# Shaping a minibinder for a molybdopterin synthase sulfur carrier

A lone tyrosine near the end of the chain marks the binding site on our target, the molybdopterin synthase sulfur carrier subunit from Brevundimonas. The site also offers leucines, arginines and exposed loop backbone.

The target sequence is: MEIRILFLGELGARFGREHVLESTEVLTVQEVRRRLGDQVEGSAAVLTRPDVRLAVDQTVVPDTALVRPDQEVAVLPIYSGG

The starting 66-residue minibinder is: MITRFTEGKVMYEVDEYKRKDGKPGFFVIAYYIIPEGGPEPVAAFFRKSKAAAIAIAKKVAKRLLQ

This is the structural model for those sequences.
Amino acid sequence: MEIRILFLGELGARFGREHVLESTEVLTVQEVRRRLGDQVEGSAAVLTRPDVRLAVDQTVVPDTALVRPDQEVAVLPIYSGG
Amino acid sequence: MITRFTEGKVMYEVDEYKRKDGKPGFFVIAYYIIPEGGPEPVAAFFRKSKAAAIAIAKKVAKRLLQ
Repeated sequence: MEIRILFLGELGARFGREHVLESTEVLTVQEVRRRLGDQVEGSAAVLTRPDVRLAVDQTVVPDTALVRPDQEVAVLPIYSGG
Repeated sequence: MITRFTEGKVMYEVDEYKRKDGKPGFFVIAYYIIPEGGPEPVAAFFRKSKAAAIAIAKKVAKRLLQ
């Protein structure tokens, strides 16, 4: 069972676009951030920022939301304007 | 390649990228436009087709605005 992780925009260029977290448990988004930061070198500094948002199965959610195995998580870059 | 457009109170940002299998993928991030705080992301969509990604993003954004 695995949670699929997708870094969007510049984050994908920097850290790699696609990753997986092995999990048989339901995790909070907060825990997903922590595990992903541990697994992907250099990403923890970005993943701990509150303005870096996560989407679970296409919807932006708060850190208290739950992520089941087999769901997809997208990490959204900070919107910098034009 | 990033394309941006706005419909009503929602701005869409389309990002094309290369998948691990070499085929194209498309992300669409939907943002609510907040006059005082700037755009607020509310949803992100991935599809293998640009048209499909945009169509889904519009459908979901309309539902969220109801």

Every structure and every change in binding here comes from computation, not from measurement. Each variant is compared with the template, meaning the best design so far.

At the start, Val42 and Ala44 in the binder's fourth strand form backbone hydrogen bonds with target Val60 and Gln58. Its second and third strands cover target Leu6, Leu8, Leu76 and Tyr79.

## The third and fourth strands

If I introduce Lys20 to Glu and Phe27 to Trp, does predicted binding go down? No, it holds steady, and the template stays. On the third strand, Trp27 keeps phenylalanine's contacts with target Leu6 and Leu8 and adds Ala74. In a binder loop, Glu20 rests against target Glu18, which lysine only grazed. Added packing and like-charge repulsion may offset each other.

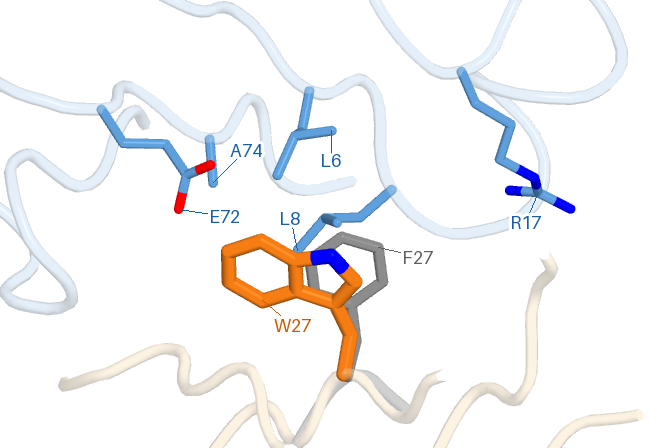
Phe27 to Trp near target Leu6, Leu8 and Ala74, with the old side chain gray, the new one orange and target residues blue. Throughout, dashed lines are the polar contacts of just the one model drawn; the description keeps to bonds found in a majority of the models.

Should I expect Ala43 to Trp to leave binding intact, or change it? The prediction is a change for the worse. This fourth-strand alanine lightly touches target Gln58, Thr59 and Val60. The variant cannot be placed reliably, so it is only an inference that a large, rigid ring disturbs the neighboring backbone pairing.

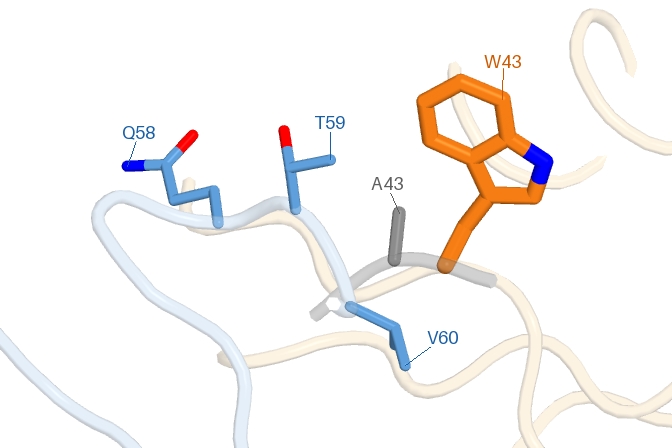
Ala43 to Trp beside target Gln58, Thr59 and Val60.

Is the variant with Arg4 to Tyr and Val42 to Ala predicted to bind more strongly? No, it appears to bind more weakly, and its placement is uncertain. In the template, first-strand Arg4 grazes target Tyr79, while Val42 pairs with target Val60. Alanine favors strands less than valine does, which might loosen that pairing, but either mutation could be responsible.

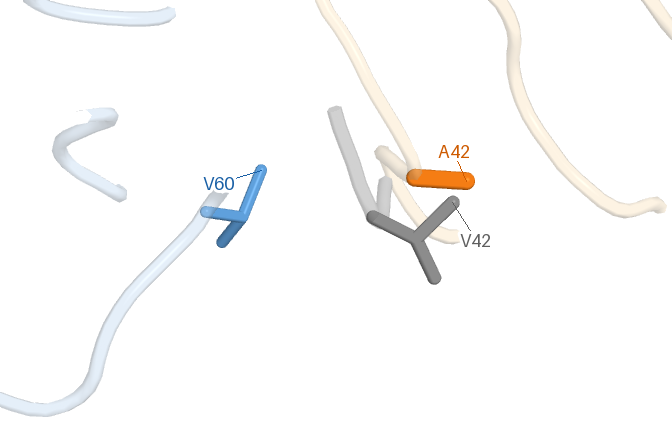
Val42 to Ala beside target Val60.

Could you tell me whether Arg4 to Glu with Ala44 to Asn loses or gains affinity? It loses predicted affinity, and no dependable structure emerges. Binder Ala44 normally sits against target Leu76, a greasy setting that may not suit a polar amide. The charge reversal at binder position 4 could also contribute.

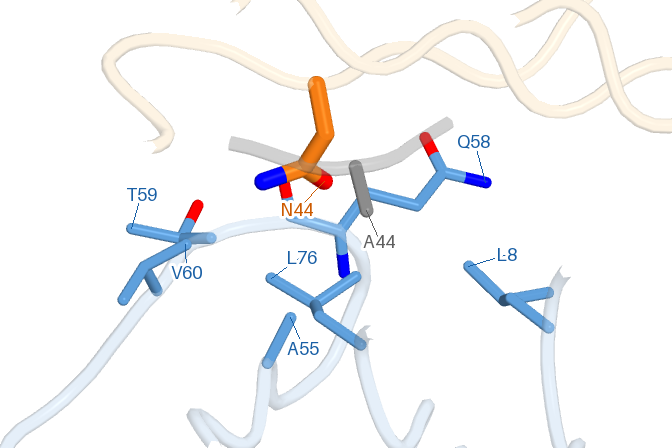
Ala44 to Asn among target Leu8, Ala55, Gln58 and Leu76.

So if I introduce Phe27 to Asp, does binding go down? No, it is predicted to go up, and this variant becomes the template. Aspartate gives up target Leu6 but keeps Leu8, hydrogen-bonds to the Gly9 backbone and forms a salt bridge with Arg17. Binder Tyr17 also gains a hydrogen bond to that arginine, while binder Ile29 leaves target Leu8. The polar partners beside the leucines apparently repay the lost packing.

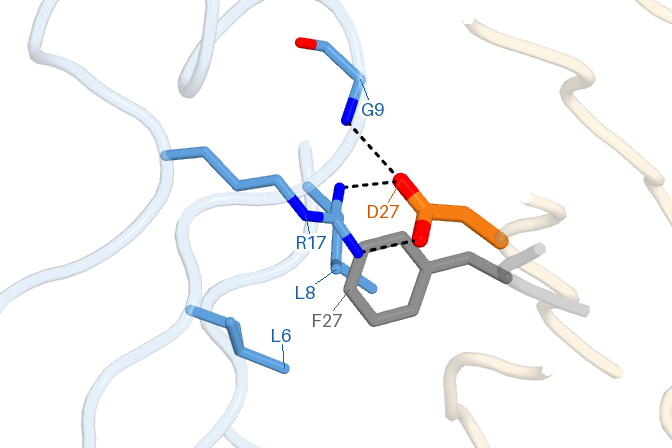
Phe27 to Asp with target Leu6, Leu8, Gly9 and Arg17.

Should I expect Asp27 to Tyr to preserve binding, or alter it? It alters computed binding for the worse. Tyrosine keeps the contacts with target Leu8 and Gly9, but target Arg17 loses both the salt bridge and its hydrogen bond with binder Tyr17. The binder shifts and adds packing against target Leu6 and Leu8, which seems not to compensate.

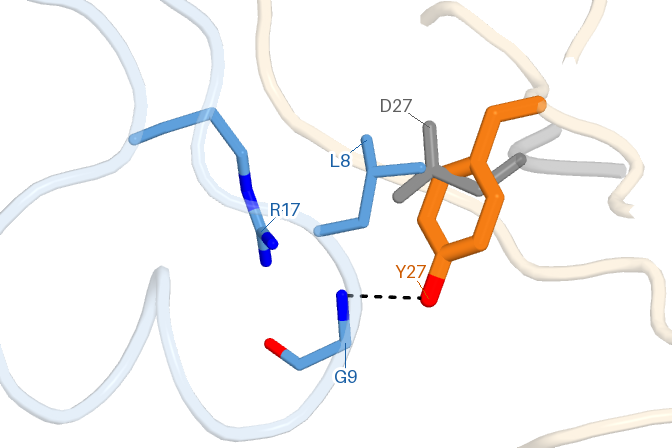
Asp27 to Tyr with target Leu8, Gly9 and Arg17.

Is the variant with Met11 to Val and Ala43 to Met predicted to bind more strongly? No, it appears comparable and is set aside. On the second strand, Val11 hardly reaches target Tyr79, which methionine lay against. Met43, like alanine, only skims target Gln58 and Val60. Its flexibility may let it fit where tryptophan fares poorly.

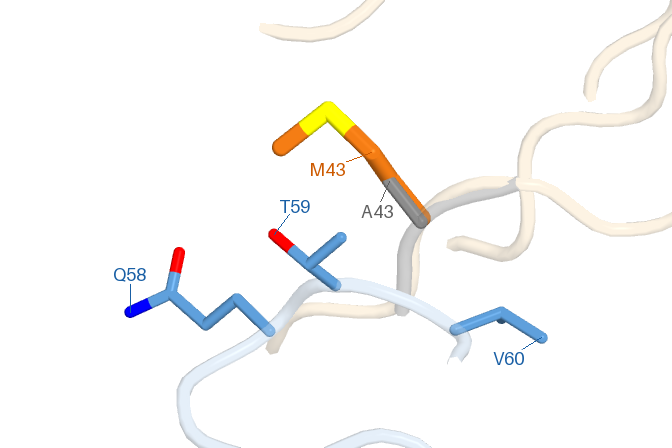
Ala43 to Met beside target Gln58, Thr59 and Val60.

Does Glu40 to Asn with Val42 to Ile lose or gain affinity relative to the template? Neither, by prediction, so the template stands. On the fourth strand, Asn40 replaces the salt bridge to target Arg53 with a hydrogen bond, and Ile42 preserves the pairing with target Val60. These similar contacts seem sufficient, although binder Asp27 loses its bond to target Gly9.

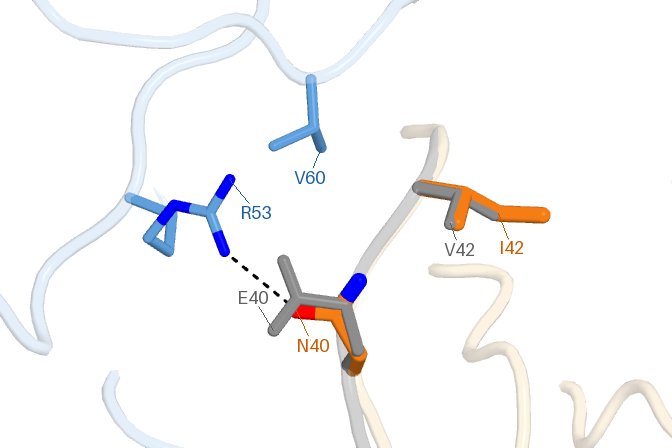
Val42 to Ile and Glu40 to Asn with target Arg53 and Val60.

## The sheet facing the target's glycine loop

If I introduce Asp15 to Asn, does modelled binding drop? No, it holds steady. Second-strand Asp15 bonds to the backbone of target Gly9 in the starting design, but only brushes it in the current template. Asparagine makes no lasting contact, so there is probably little to lose or gain. Aspartate stays.

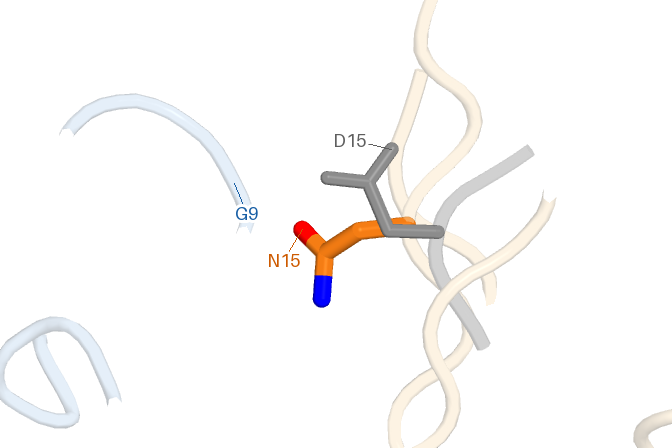
Asp15 to Asn near target Gly9.

Should I expect Asp27 to Ile, with Val60 to Ile in the binder's helix, to leave binding intact? No, expect a change for the worse. Isoleucine cannot make aspartate's side-chain bonds to target Gly9 and Arg17, a plausible cost, whereas binder Val60 only grazes target Gln58. With paired mutations and no trustworthy structure, the cause remains open.

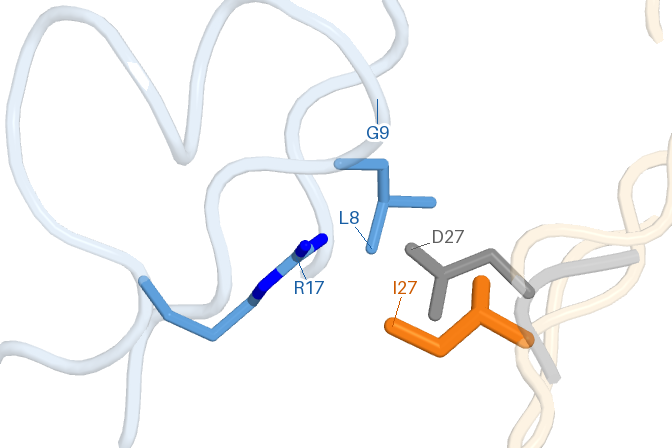
Asp27 to Ile with target Leu8, Gly9 and Arg17.

Is the variant with Asp27 to Leu and Phe45 to Val predicted to bind more strongly? No, it appears weaker. Fourth-strand Val45 still meets target Gln58, as phenylalanine did. Leu27 retains target Leu8 but loses the polar links to Gly9 and Arg17, and binder Tyr17 loses its hydrogen bond too. Alongside the other replacements, this suggests that position 27 benefits from a carboxylate.

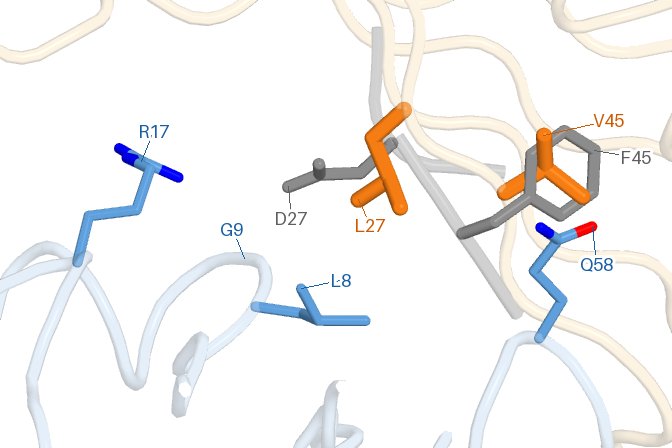
Asp27 to Leu and Phe45 to Val with target Leu8, Gly9, Arg17 and Gln58.

## The binder's helix

Can you tell me whether Arg63 to Asn loses or gains affinity? The prediction shows neither, and arginine stays. Neither side chain holds a steady contact with the target from this helix position, which probably explains the indifference.

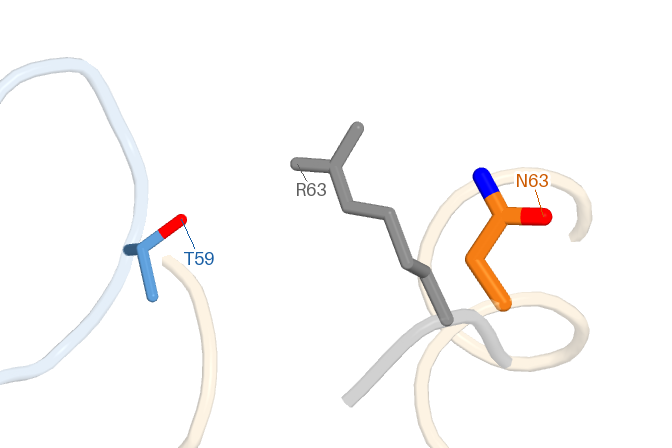
Arg63 to Asn near target Thr59.

So if I introduce Ile56 to Gln, does binding go down? No, predicted binding goes up, and Gln56 joins Asp27 in the template. Isoleucine scarcely reaches target Gln58, whereas glutamine hydrogen-bonds to it. An amide can both donate and accept hydrogen bonds, which likely suits this polar neighbor.

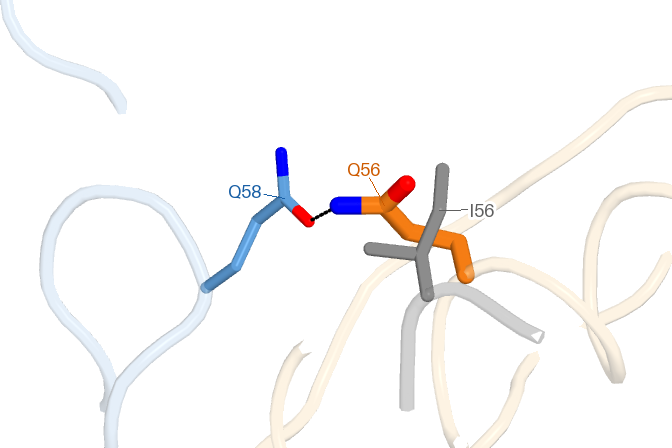
Ile56 to Gln beside target Gln58.

Should I expect Leu64 to Ala to leave binding intact, or change it? Computed binding stays intact, and the template keeps leucine. Alanine loses the packing against target Thr59, while binder Val60 settles against target Gln58, perhaps making up the difference.

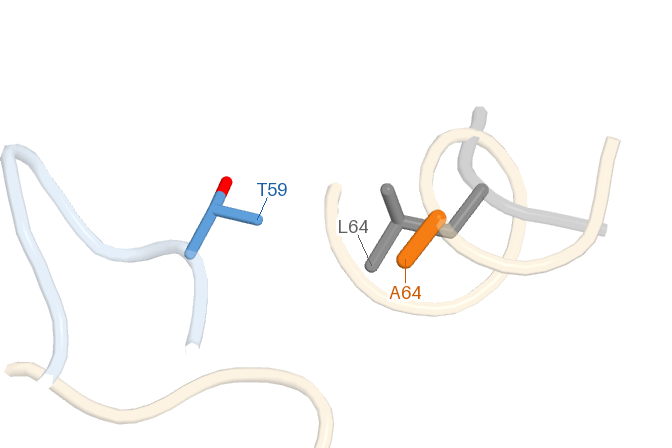
Leu64 to Ala near target Thr59.

## Across the sheet and along its edge

Is the variant with Tyr31 to Ala and Phe46 to Tyr predicted to bind more strongly? No, it appears to bind more weakly. Removing the third-strand ring ends its packing against target Tyr79. On the fourth strand, Tyr46 loses phenylalanine's faint contact with target Leu6 and Arg17, and Pro41 parts from target Arg53. The lost aromatic packing is a plausible cause, though it is not tested alone.

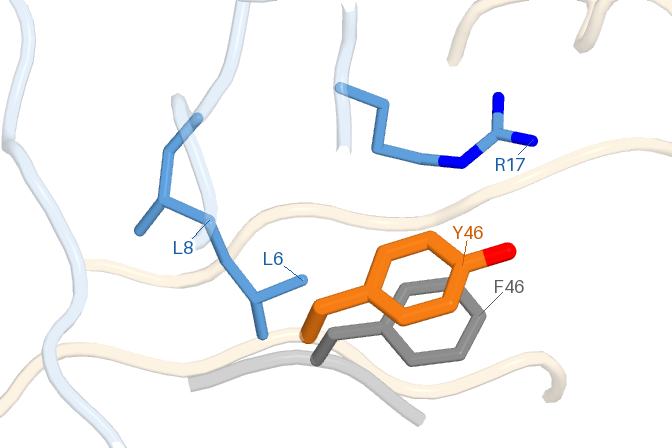
Phe46 to Tyr near target Leu6, Leu8 and Arg17.

Would you say Tyr17 to Gln with Ile29 to Trp loses or gains affinity? It loses predicted affinity. Binder Gln17 touches target Gly9 and abandons tyrosine's packing and hydrogen bond with target Arg17. Trp29 keeps target Pro77 but trades Leu76 for Leu8. Elsewhere, binder Arg47 bonds to target Gln58 and binder Leu64 leaves target Thr59. The new contacts seem worth less than the old, though neither mutation can be singled out.

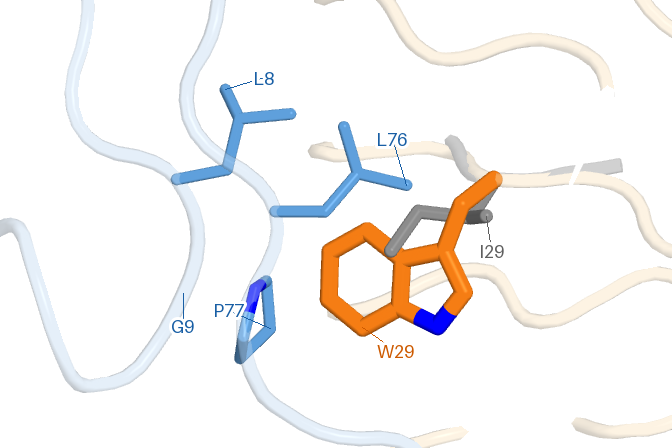
Ile29 to Trp among target Leu8, Gly9, Leu76 and Pro77.

If I introduce Val42 to Ile and Phe46 to Arg, does binding go down? No, predicted binding rises greatly, and both enter the template. Ile42 keeps the backbone pairing with target Val60. Where phenylalanine made only glancing contact, Arg46 lies against target Leu6 and Arg17 and hydrogen-bonds to the backbones of Phe7 and Arg17.

This brings positive charges together, and target Arg17 loses its salt bridge with binder Asp27 and its hydrogen bond with binder Tyr17. The new bonds to backbone may outweigh those costs. Ile42 appeared earlier in a neutral pair, which points toward Arg46 without isolating it.

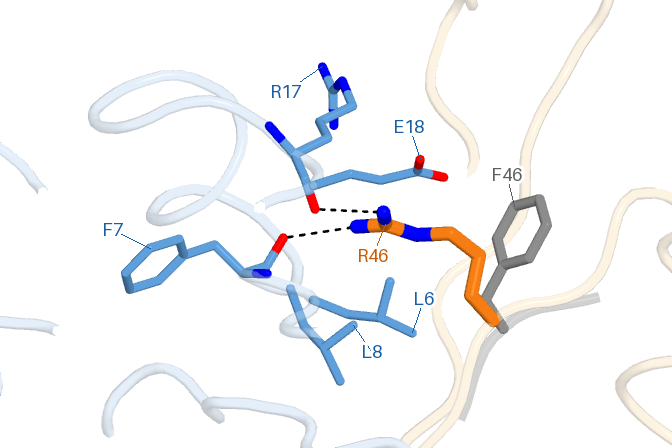
Phe46 to Arg with target Leu6, Phe7, Arg17 and Glu18.

Should I expect Gly38 to Glu and Phe45 to His to leave binding intact, or change it? They change predicted binding for the better, and both are carried forward. Glu38, in a loop, finds no steady target partner, just as glycine found none, and His45 rests on target Gln58 as phenylalanine did. Binder Gln56 and Val60 gain packing against that glutamine, but the mutated residues' own contacts do not explain the gain.

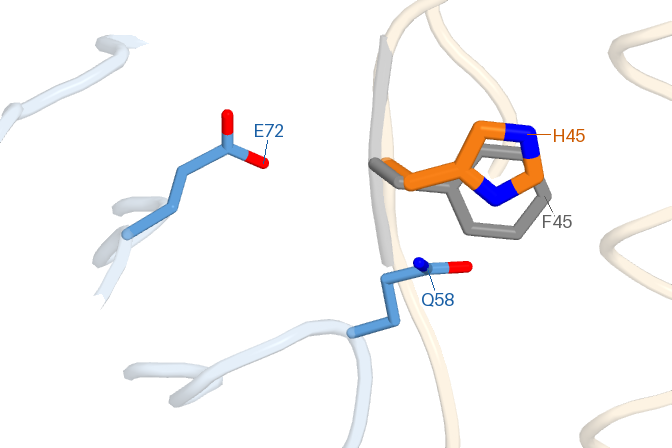
Phe45 to His with target Gln58 and Glu72.

Is the Ala44 to Ile variant predicted to bind more strongly? No, it appears weaker, so alanine stays. Isoleucine keeps the backbone bond and the contact with target Leu76, adding packing against Leu8, Gln58 and Ala74. However, binder Asp27 loses its bond to target Gly9, and target Gln58 loses its packing with His45 and its hydrogen bond with Gln56. The extra bulk probably displaces the surrounding contacts.

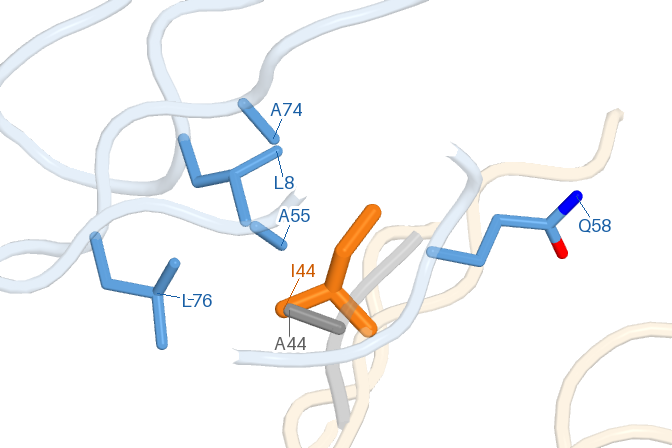
Ala44 to Ile among target Leu8, Gln58, Ala74 and Leu76.

## The whole interface

The best design combines Phe27 to Asp, Gly38 to Glu, Val42 to Ile, Phe45 to His, Phe46 to Arg and Ile56 to Gln. It is predicted to bind far better than the start, with a confidently modelled interface.

Its sequence is: MITRFTEGKVMYEVDEYKRKDGKPGFDVIAYYIIPEGEPEPIAAHRRKSKAAAIAQAKKVAKRLLQ

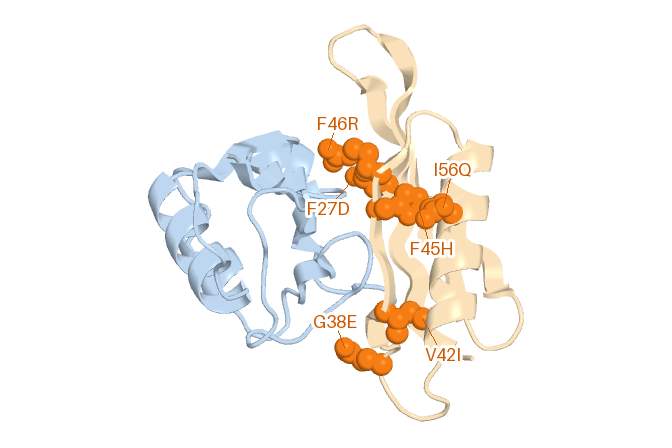
The final complex, with the target pale blue, the binder pale orange and side chains that differ from the start as orange spheres.

The predictions favor a binder whose fourth strand pairs with the backbone of target Gln58 and Val60, using strand-friendly valine or isoleucine at position 42 and a small alanine at 44. Around that pairing they favor polar side chains: Asp27 toward the target's Gly9 loop, Gln56 toward target Gln58 and, in combination with Ile42, Arg46 toward the backbone of target Phe7 and Arg17. Glu38 and His45 are favored as a pair.

The best design also keeps binder Tyr17 against target Arg17, Ile29 against target Leu76 and Pro77, Tyr31 against target Tyr79, and a polar partner for target Arg53 at position 40. Binder positions 11, 15, 63 and 64 tolerate the replacements tried. The predictions argue against aromatic or greasy residues at 27, tryptophan at 43 and larger side chains at 44, especially where added packing costs hydrogen bonds.